# Editing a nanobody against a halobacterial ferredoxin

Our target is ferredoxin from Halobacteria: MTTESVDGETAYRVSVDLNACDGVFACLVRDDRFVEADGGLVGFDPADAVAPIDRTTEEVTATFRDESIDEAQAAAAACPLDAITVEEREGDA

Our starting nanobody, numbered sequentially along the chain, is: QVQLQESGGGLVQAGGSLRLSCAASGSVSYIDDAGWYRQAPGKQREFVAISHEDRIRYAGSVKGRFTISRDNAKNTVYLQMNSLEPEDTAVYYCNVAVNYRHYWGQGTQVTVSA

A model of the two together, with the target as the first chain:
């Protein structure tokens, strides 16, 4: 049986460069999965992530498979310091 | 160019209220994001509130006490601060986004005495 995505679902990774992020939080008002975390920097709500949130001192990354990639892309486009990257993983399970 | 001017700061006793205003002037076609941030002496600037369209987020330390609002006809952003505590003492800065550029105000001092 094929493992094709359900219509509209996309696999993707969202990463935030914690050295670039300065806590303006334009992302928080575009995508509810972004949250305020320790140190006044961004983090992710793990509830919708398909893997544990991966956080280092330099970067935080969440992985998703859903229909909400456009919200993540809007958050990335809104970031004044370009700290957010969305990497599409089409076909990646 | 966009210029921001904050006002409404001052000295208030604990438990009191203040309303901050941030007026945007210059080449202001539309205020997209609007937010408030604060910096106490010797500390890093911290997030207070941000608004975009119908979405609003608050820092946990001010949620339920502070309310961000705006009047788009006046290109003005507000922060209503209730139940103020000495820990709210800081310089408060407004930040707005116009045409994907963020602008900062010069800040207004809020001092909350015990």
């Amino acid at each position: 049986m094929t493992t094709e995505s359900v219509d509209g679902e996309t696999a993707y990774r969202v990463s935030v460069d914690l050295n670039a992020c300065d806590g303006v939080f334009a992302c928080l008002v575009r995508d509810d999965r972004f949250v305020e975390a320790d140190g006044g920097l961004v983090g992710f709500d793990p509830a919708d992530a398909v893997a544990p949130i991966d956080r280092t001192t330099e970067e935080v990354t969440a992985t998703f498979r859903d229909e909400s990639i456009d919200e993540a892309q809007a958050a990335a486009a809104a970031c004044p310091l370009d700290a957010i990257t969305v990497e599409e993983r089409e076909g990646d399970a | 160019q966009v210029q921001l001017q904050e006002s409404g700061g001052g000295l208030v006793q604990a438990g009191g209220s203040l309303r901050l205003s941030c007026a945007a002037s210059g080449s202001v076609s539309y205020i997209d994001d609007a937010g408030w941030y604060r910096q106490a002496p010797g500390k890093q600037r911290e997030f207070v509130a941000i608004s975009h369209e119908d979405r609003i987020r608050y820092a946990g330390s001010v949620k339920g006490r502070f309310t961000i609002s705006r009047d788009n006809a006046k290109n003005t952003v507000y922060l209503q601060m209730n139940s103020l505590e000495p820990e709210d003492t800081a310089v408060y800065y407004c930040n707005v986004a116009v045409n994907y550029r963020h602008y900062w105000g010069q800040g207004t001092q809020v001092t909350v005495s015990a």

Every structure and every change in binding here comes from computation, and none from measurement.

## Around the target's L28, V29 and R30

We begin with a mutant carrying two edits, I56T and A97Y. In the binder's CDR2, I56 only grazes the target's V29, and in CDR3, A97 has no lasting contact. Of the two, the parent sequence and this mutant, the better predicted binder is the parent, so we keep it.

The new Y97 lies against the target's R30 and A78 and hydrogen-bonds to the backbone of A77, while T56 holds on to nothing. Elsewhere, the binder's H102 gains a hydrogen bond to the backbone of target A78, and its R57 loses one to target F34. Added contacts evidently need not make a better design, though we cannot say which edit is responsible.

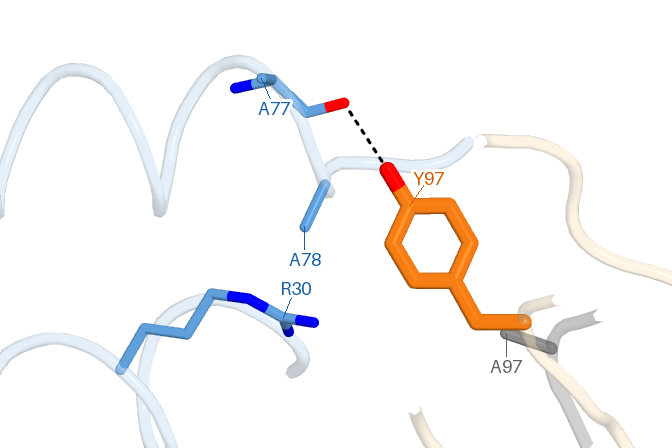
A97Y beside the target's R30, A77 and A78, with the old side chain in gray, the new one in orange and target residues in blue. In every panel, a dashed line is a polar contact in that particular model; the text counts only contacts that most of the models share.

Now consider R57S. This CDR2 arginine rests on the target's L28 and V29 and hydrogen-bonds to the backbones of L28 and F34. Relative to the parent sequence, predicted affinity is neither raised nor lowered, and the edit is left behind.

Serine keeps only the contact with L28, while the binder's I50 picks up the target's A26. Perhaps arginine's hydrogen bonds barely repay the cost of holding a long, flexible side chain still.

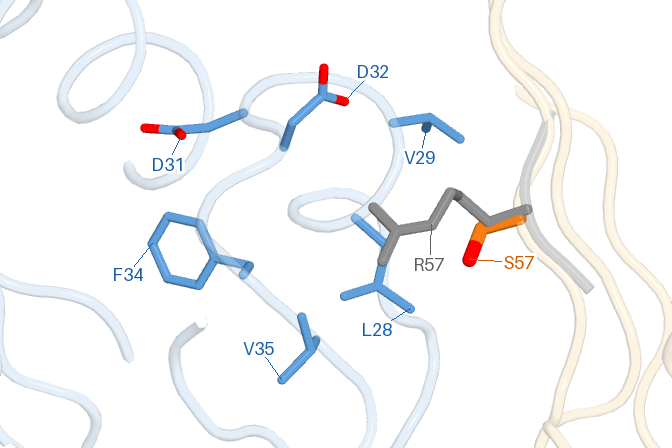
R57S with the target's L28, V29, D32 and F34.

Next is D32E, in CDR1, where the binder's aspartate forms a salt bridge with the target's R30. Should this edit be made, recognition of the target is expected to continue much as before, so the parent sequence stays.

Glutamate keeps the charge but finds no stable partner, and the binder's R57 also loses its hydrogen bonds to the target backbone. This particular salt bridge seems dispensable, possibly because the binder's D33 also pairs with R30.

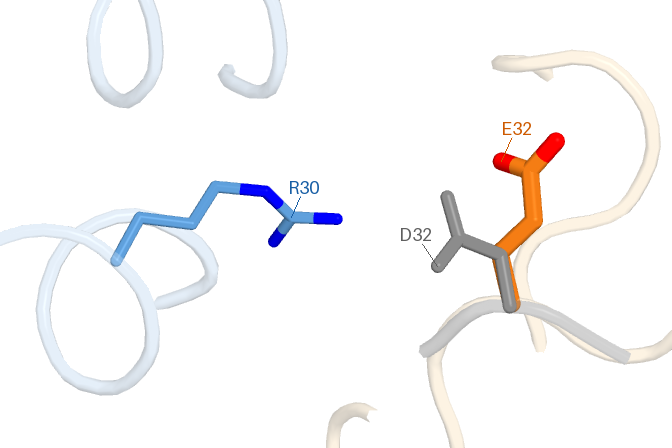
The binder's D32E edit near the target's R30.

## CDR3 and the target's A77 to P80

In H102I, we take a histidine that sits against the target's P80 and substitute a branched hydrocarbon. The mutant is predicted to engage the target less strongly than the parent sequence does, and we drop it.

The mutant cannot be placed reliably on the target, so we have no new contacts to read. A flat ring often fits well against proline, and isoleucine may be unable to copy that fit.

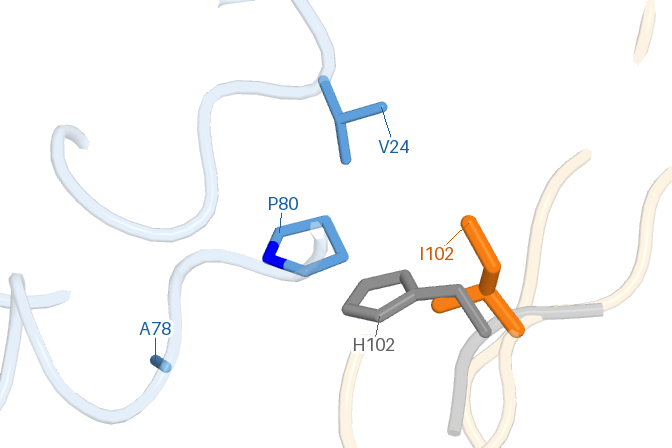
H102I with the target's V24, A78 and P80.

In the same loop come Y100R and R101Q, at two positions with no persistent hold on the target. This mutant's predicted engagement likely remains steady, and neither edit is carried forward.

Neither new side chain settles on the target. Removing a ring and moving a positive charge along by one residue presumably matters little outside the contact surface.

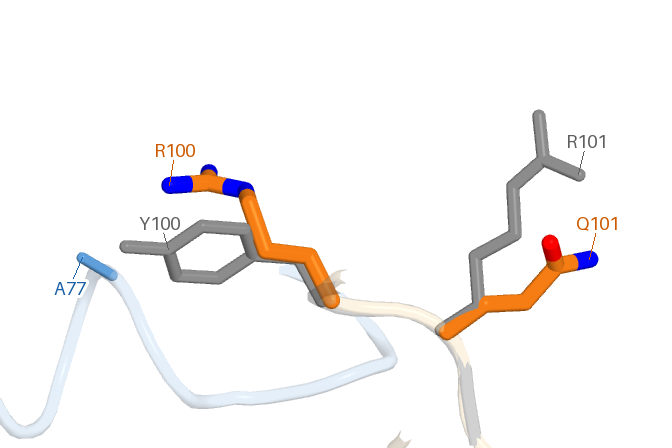
Y100R and R101Q, with the target's A77.

## CDR2 and its neighboring loops

With R57K we return to the arginine that lies across the target's L28 and V29 and bonds to the backbones of L28 and F34. It is the lysine mutant we assess here, and its computed binding is stronger than that of the parent sequence. It becomes our new parent.

K57 still covers L28 and V29, but trades the backbone hydrogen bonds for a salt bridge with the target's D32. Lysine offers a hydrocarbon stem for the nonpolar residues and a compact charged tip for the acid. That combination may fit here more comfortably than arginine's broad head does.

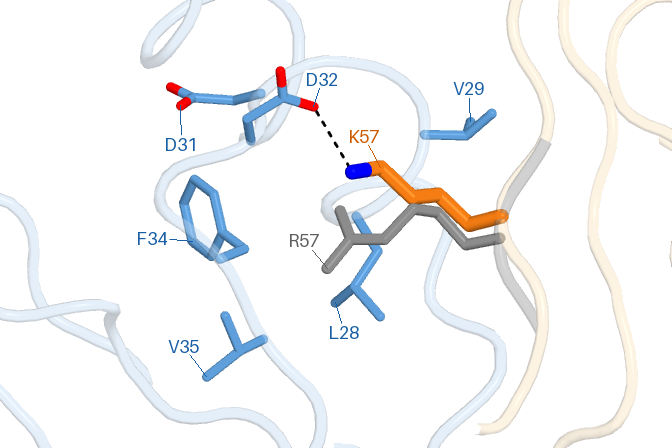
R57K among the target's L28, V29, D31 and D32.

The next mutant combines D32H and I50P. The binder's D32 pairs with the target's R30, and its I50 leans on the target's V29. Between parent sequence and mutant, the parent is by far the better predicted binder, and it stays.

No trustworthy arrangement of the complex emerges. Proline restricts the backbone and removes an amide hydrogen, so it could distort the start of CDR2, while histidine removes a negative charge near R30. Either or both could be at fault.

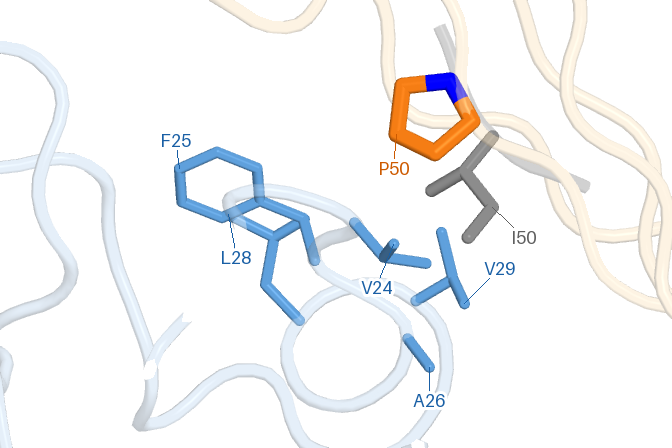
I50P facing the target's F25, A26, L28 and V29.

Consider Y100N, which replaces a CDR3 tyrosine that makes no regular contact. Modelled affinity is about level with that of the parent sequence, so the parent is unchanged.

Asparagine makes no lasting contact either. As with arginine earlier, the position appears indifferent to a considerable change in size and chemistry.

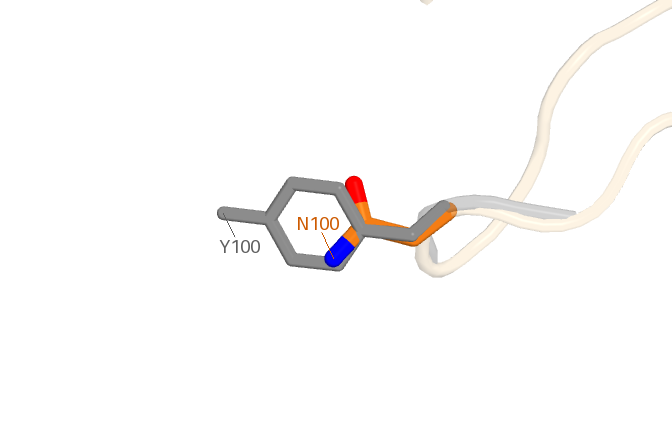
Y100N, with no target residue close enough to be drawn.

Now we pair I50L with A59S. The binder's I50 touches the target's V29, and its A59 just brushes the target's E36. Should these edits be made, recognition is predicted to deteriorate, so we keep neither.

L50 still meets V29, and S59 adds a hydrogen bond to E36, so the contacts alone do not explain the loss. Leucine branches farther from the backbone than isoleucine and might fit less snugly, but this mutant does not separate the two edits.

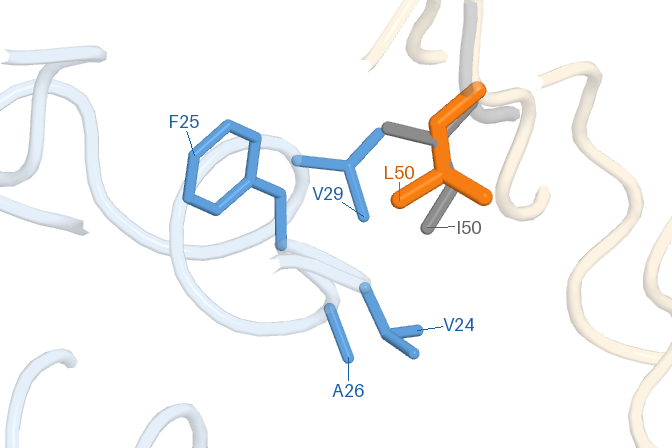
I50L with the target's V24, F25, A26 and V29.

D33K and A59P come together next. The binder's D33 forms a salt bridge with the target's R30, while A59 sits at the edge of the target's E36. In the prediction, this mutant engages the target far less strongly than the parent sequence does, and it is discarded.

There is no dependable structure to inspect. Lysine would put a positive charge beside R30, turning attraction into repulsion, and proline could strain the CDR2 backbone. Both are plausible causes.

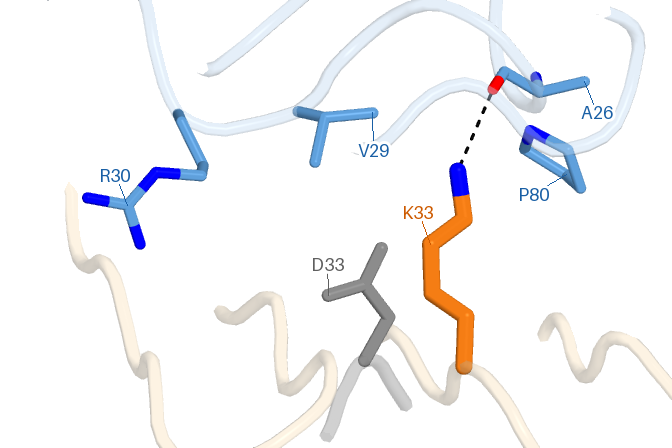
D33K near the target's A26, V29, R30 and P80.

With D33V and K57L, two charged binder residues become hydrophobic. D33 pairs with the target's R30, and K57 spans the target's L28 and V29 to reach its D32. The mutant's modelled engagement likely fades, so we stay with the parent sequence.

V33 now lies against the target's R30 and A78, L57 lies against its F25 and L28, and the whole binder shifts. The binder's Y37 leaves target V24 for P80, and its R45 loses a hydrogen bond to the backbone of target D22. Its D32 and I50 gain packing against target R30 and F25, respectively. The lost salt bridges may have helped hold the binder in register, something the new packing apparently cannot do.

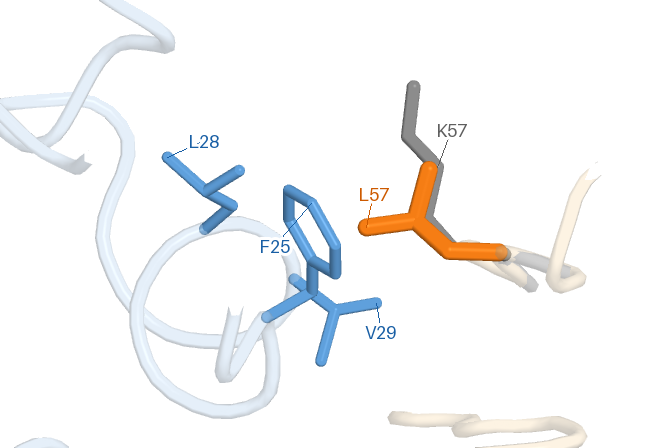
K57L with the target's F25, L28 and V29, the old binder laid onto the new pose.

Then comes I56T with K57R. The binder's I56 skims the target's V29, and K57 contacts the target's L28, V29 and D32. When we assess this mutant, its predicted binding is weaker than that of the parent sequence, which we retain.

T56 skims V29 just as isoleucine does. R57 keeps the packing and the salt bridge, and adds a hydrogen bond to the backbone of L28, so the contacts offer no obvious cause. The result agrees with the earlier preference for lysine and suggests that the salt bridge is only part of it, although I56T may also contribute.

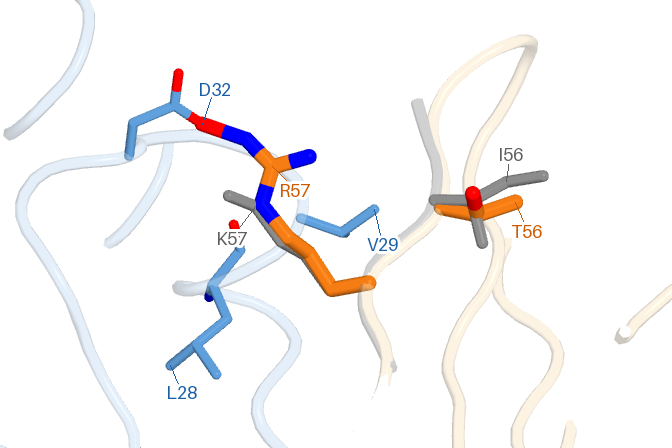
K57R and I56T beside the target's L28, V29 and D32.

Our next mutant carries A59T and Y100N. The binder's A59 scarcely reaches the target's E36, and Y100 has no steady partner. Of the two, the parent sequence and this mutant, the better predicted binder is the mutant, and both edits go forward.

T59 donates a hydrogen bond to E36, while N100 stays free of the target. Because Y100N alone makes little difference to the same parent, A59T probably supplies the gain, with a hydroxyl that suits the nearby carboxylate. Serine also makes this bond, and its benefit may be masked by I50L in that earlier mutant.

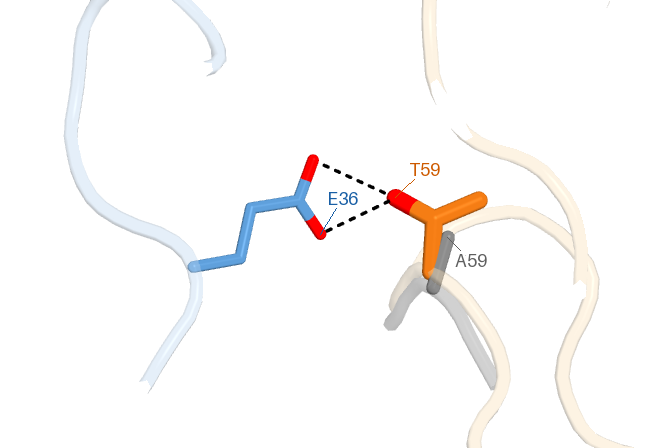
A59T next to the target's E36.

## Along the target's V24 to R30

Consider D32Y with S51L. The binder's D32 is salt-bridged to the target's R30, and S51 makes only glancing contact with the target's V29. Relative to the new parent sequence, predicted affinity is sharply lowered, and both edits are dropped.

Y32 finds no stable contact, and L51 still only glances off V29. Since D32E gives up the same bridge without penalty, its loss is unlikely to be the whole story. Losing the negative charge could matter, or the bulkier side chains could disturb the binder's own loops.

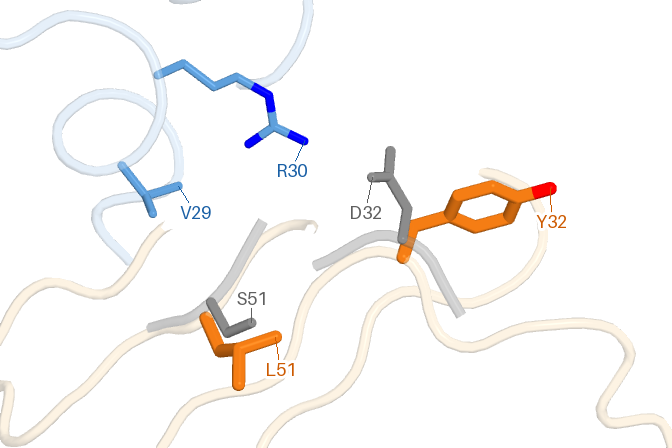
D32Y and S51L with the target's V29 and R30.

D32E now returns alongside N99D. The binder's D32 pairs with the target's R30, while N99 in CDR3 has no sustained contact. With these edits made, recognition is expected to continue essentially unaltered, so the parent sequence stands.

Neither E32 nor D99 takes hold of the target. Once again the bridge from position 32 looks expendable, at least while an acid remains there.

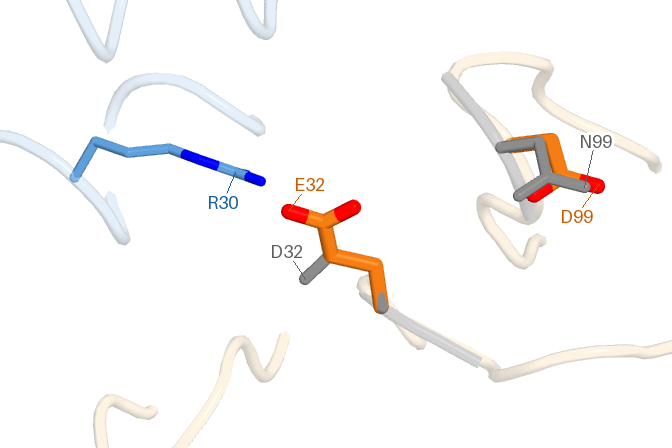
D32E and N99D, with the target's R30.

Next, I50L is joined by R55L. Both original residues rest on the target's V29, and R55 also lies along the target's R30 and hydrogen-bonds to its backbone. This mutant is computed to engage the target far less strongly than the parent sequence does, and we set it aside.

L50 keeps its contact, and the binder's F47 gains one with target E36, but L55 loses R30 and hardly reaches V29. Leucine lacks arginine's length and hydrogen-bond donors, which plausibly costs the design its grip here. Neither edit is tested alone, however, so we cannot divide the blame.

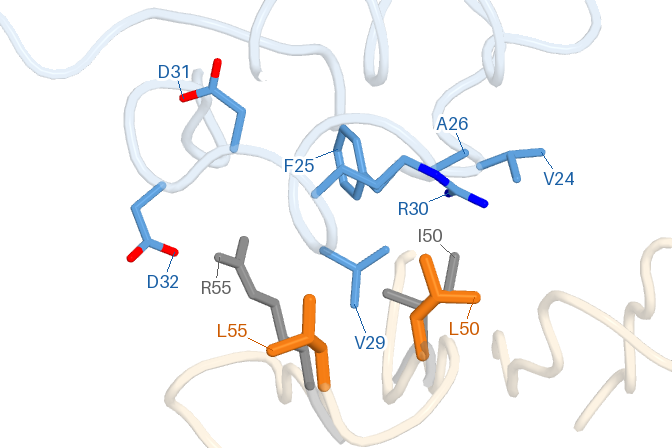
I50L and R55L with the target's A26, V29, R30 and D32.

Now D32E is paired with N95D. The binder's D32 has its bridge to the target's R30, and N95, at the base of CDR3, lightly touches the target's V24. This mutant's predicted engagement likely intensifies, and it becomes the parent sequence.

Neither E32 nor D95 keeps a steady contact, so the interface does not explain the gain. D32E makes little difference in earlier backgrounds, which points to N95D or to the combination, perhaps acting through the shape of CDR3.

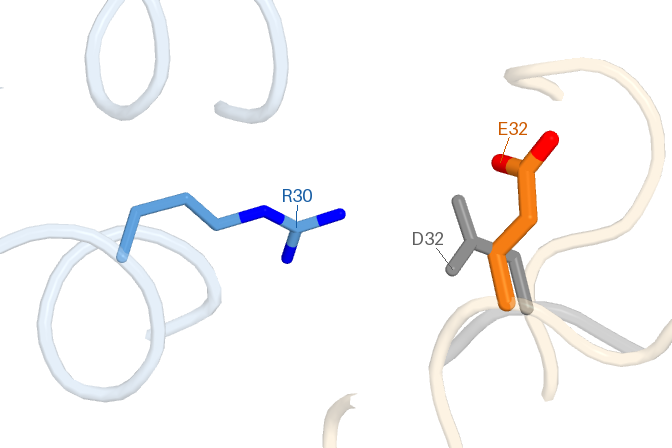
D32E on the binder, shown with the target's R30.

## The whole interface

That mutant is our best design overall. It carries D32E, R57K, A59T, N95D and Y100N, has a confidently modelled interface, and is predicted to bind far better than the starting nanobody.

Its sequence is: QVQLQESGGGLVQAGGSLRLSCAASGSVSYIEDAGWYRQAPGKQREFVAISHEDRIKYTGSVKGRFTISRDNAKNTVYLQMNSLEPEDTAVYYCDVAVNNRHYWGQGTQVTVSA

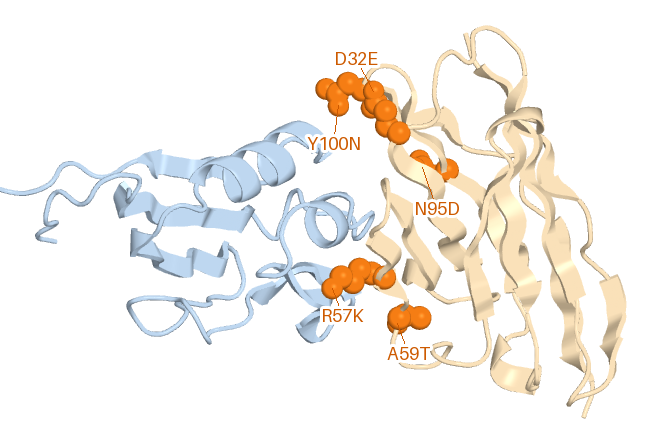
The whole final complex, with the target in pale blue, the binder in pale orange and the side chains that differ from the start as orange spheres.

So what does this target want? The predictions favor a binder that covers the hydrophobic stretch from V24 to V29 and matches the charges around it. From the binder's framework, Y37 and W104 cover target V24, F47 covers F25, and R45 pairs with D22. In CDR2, H52 meets target V29 and R30. These binder positions are never edited, so their role rests on the modelled structure alone.

Among the edited positions, the predictions favor lysine at 57, crossing target L28 and V29 to reach D32, and threonine at 59, offering a hydroxyl to target E36. They also favor keeping an acid at 33 for target R30, isoleucine at 50 against target A26 and V29, arginine at 55 for target V29, R30 and D32, and the histidine ring at 102 against target P80. The evidence for 33, 50 and 55 comes only from paired edits. Either acid serves at binder position 32, aspartate at 95 seems helpful, and positions 99 to 101 tolerate the changes tried.

The predictions disfavor mutants that put proline into CDR2, leucine at 50, 51 or 55, or a positive or hydrophobic residue in place of D33. They also caution us against choosing an edit simply because it adds a contact.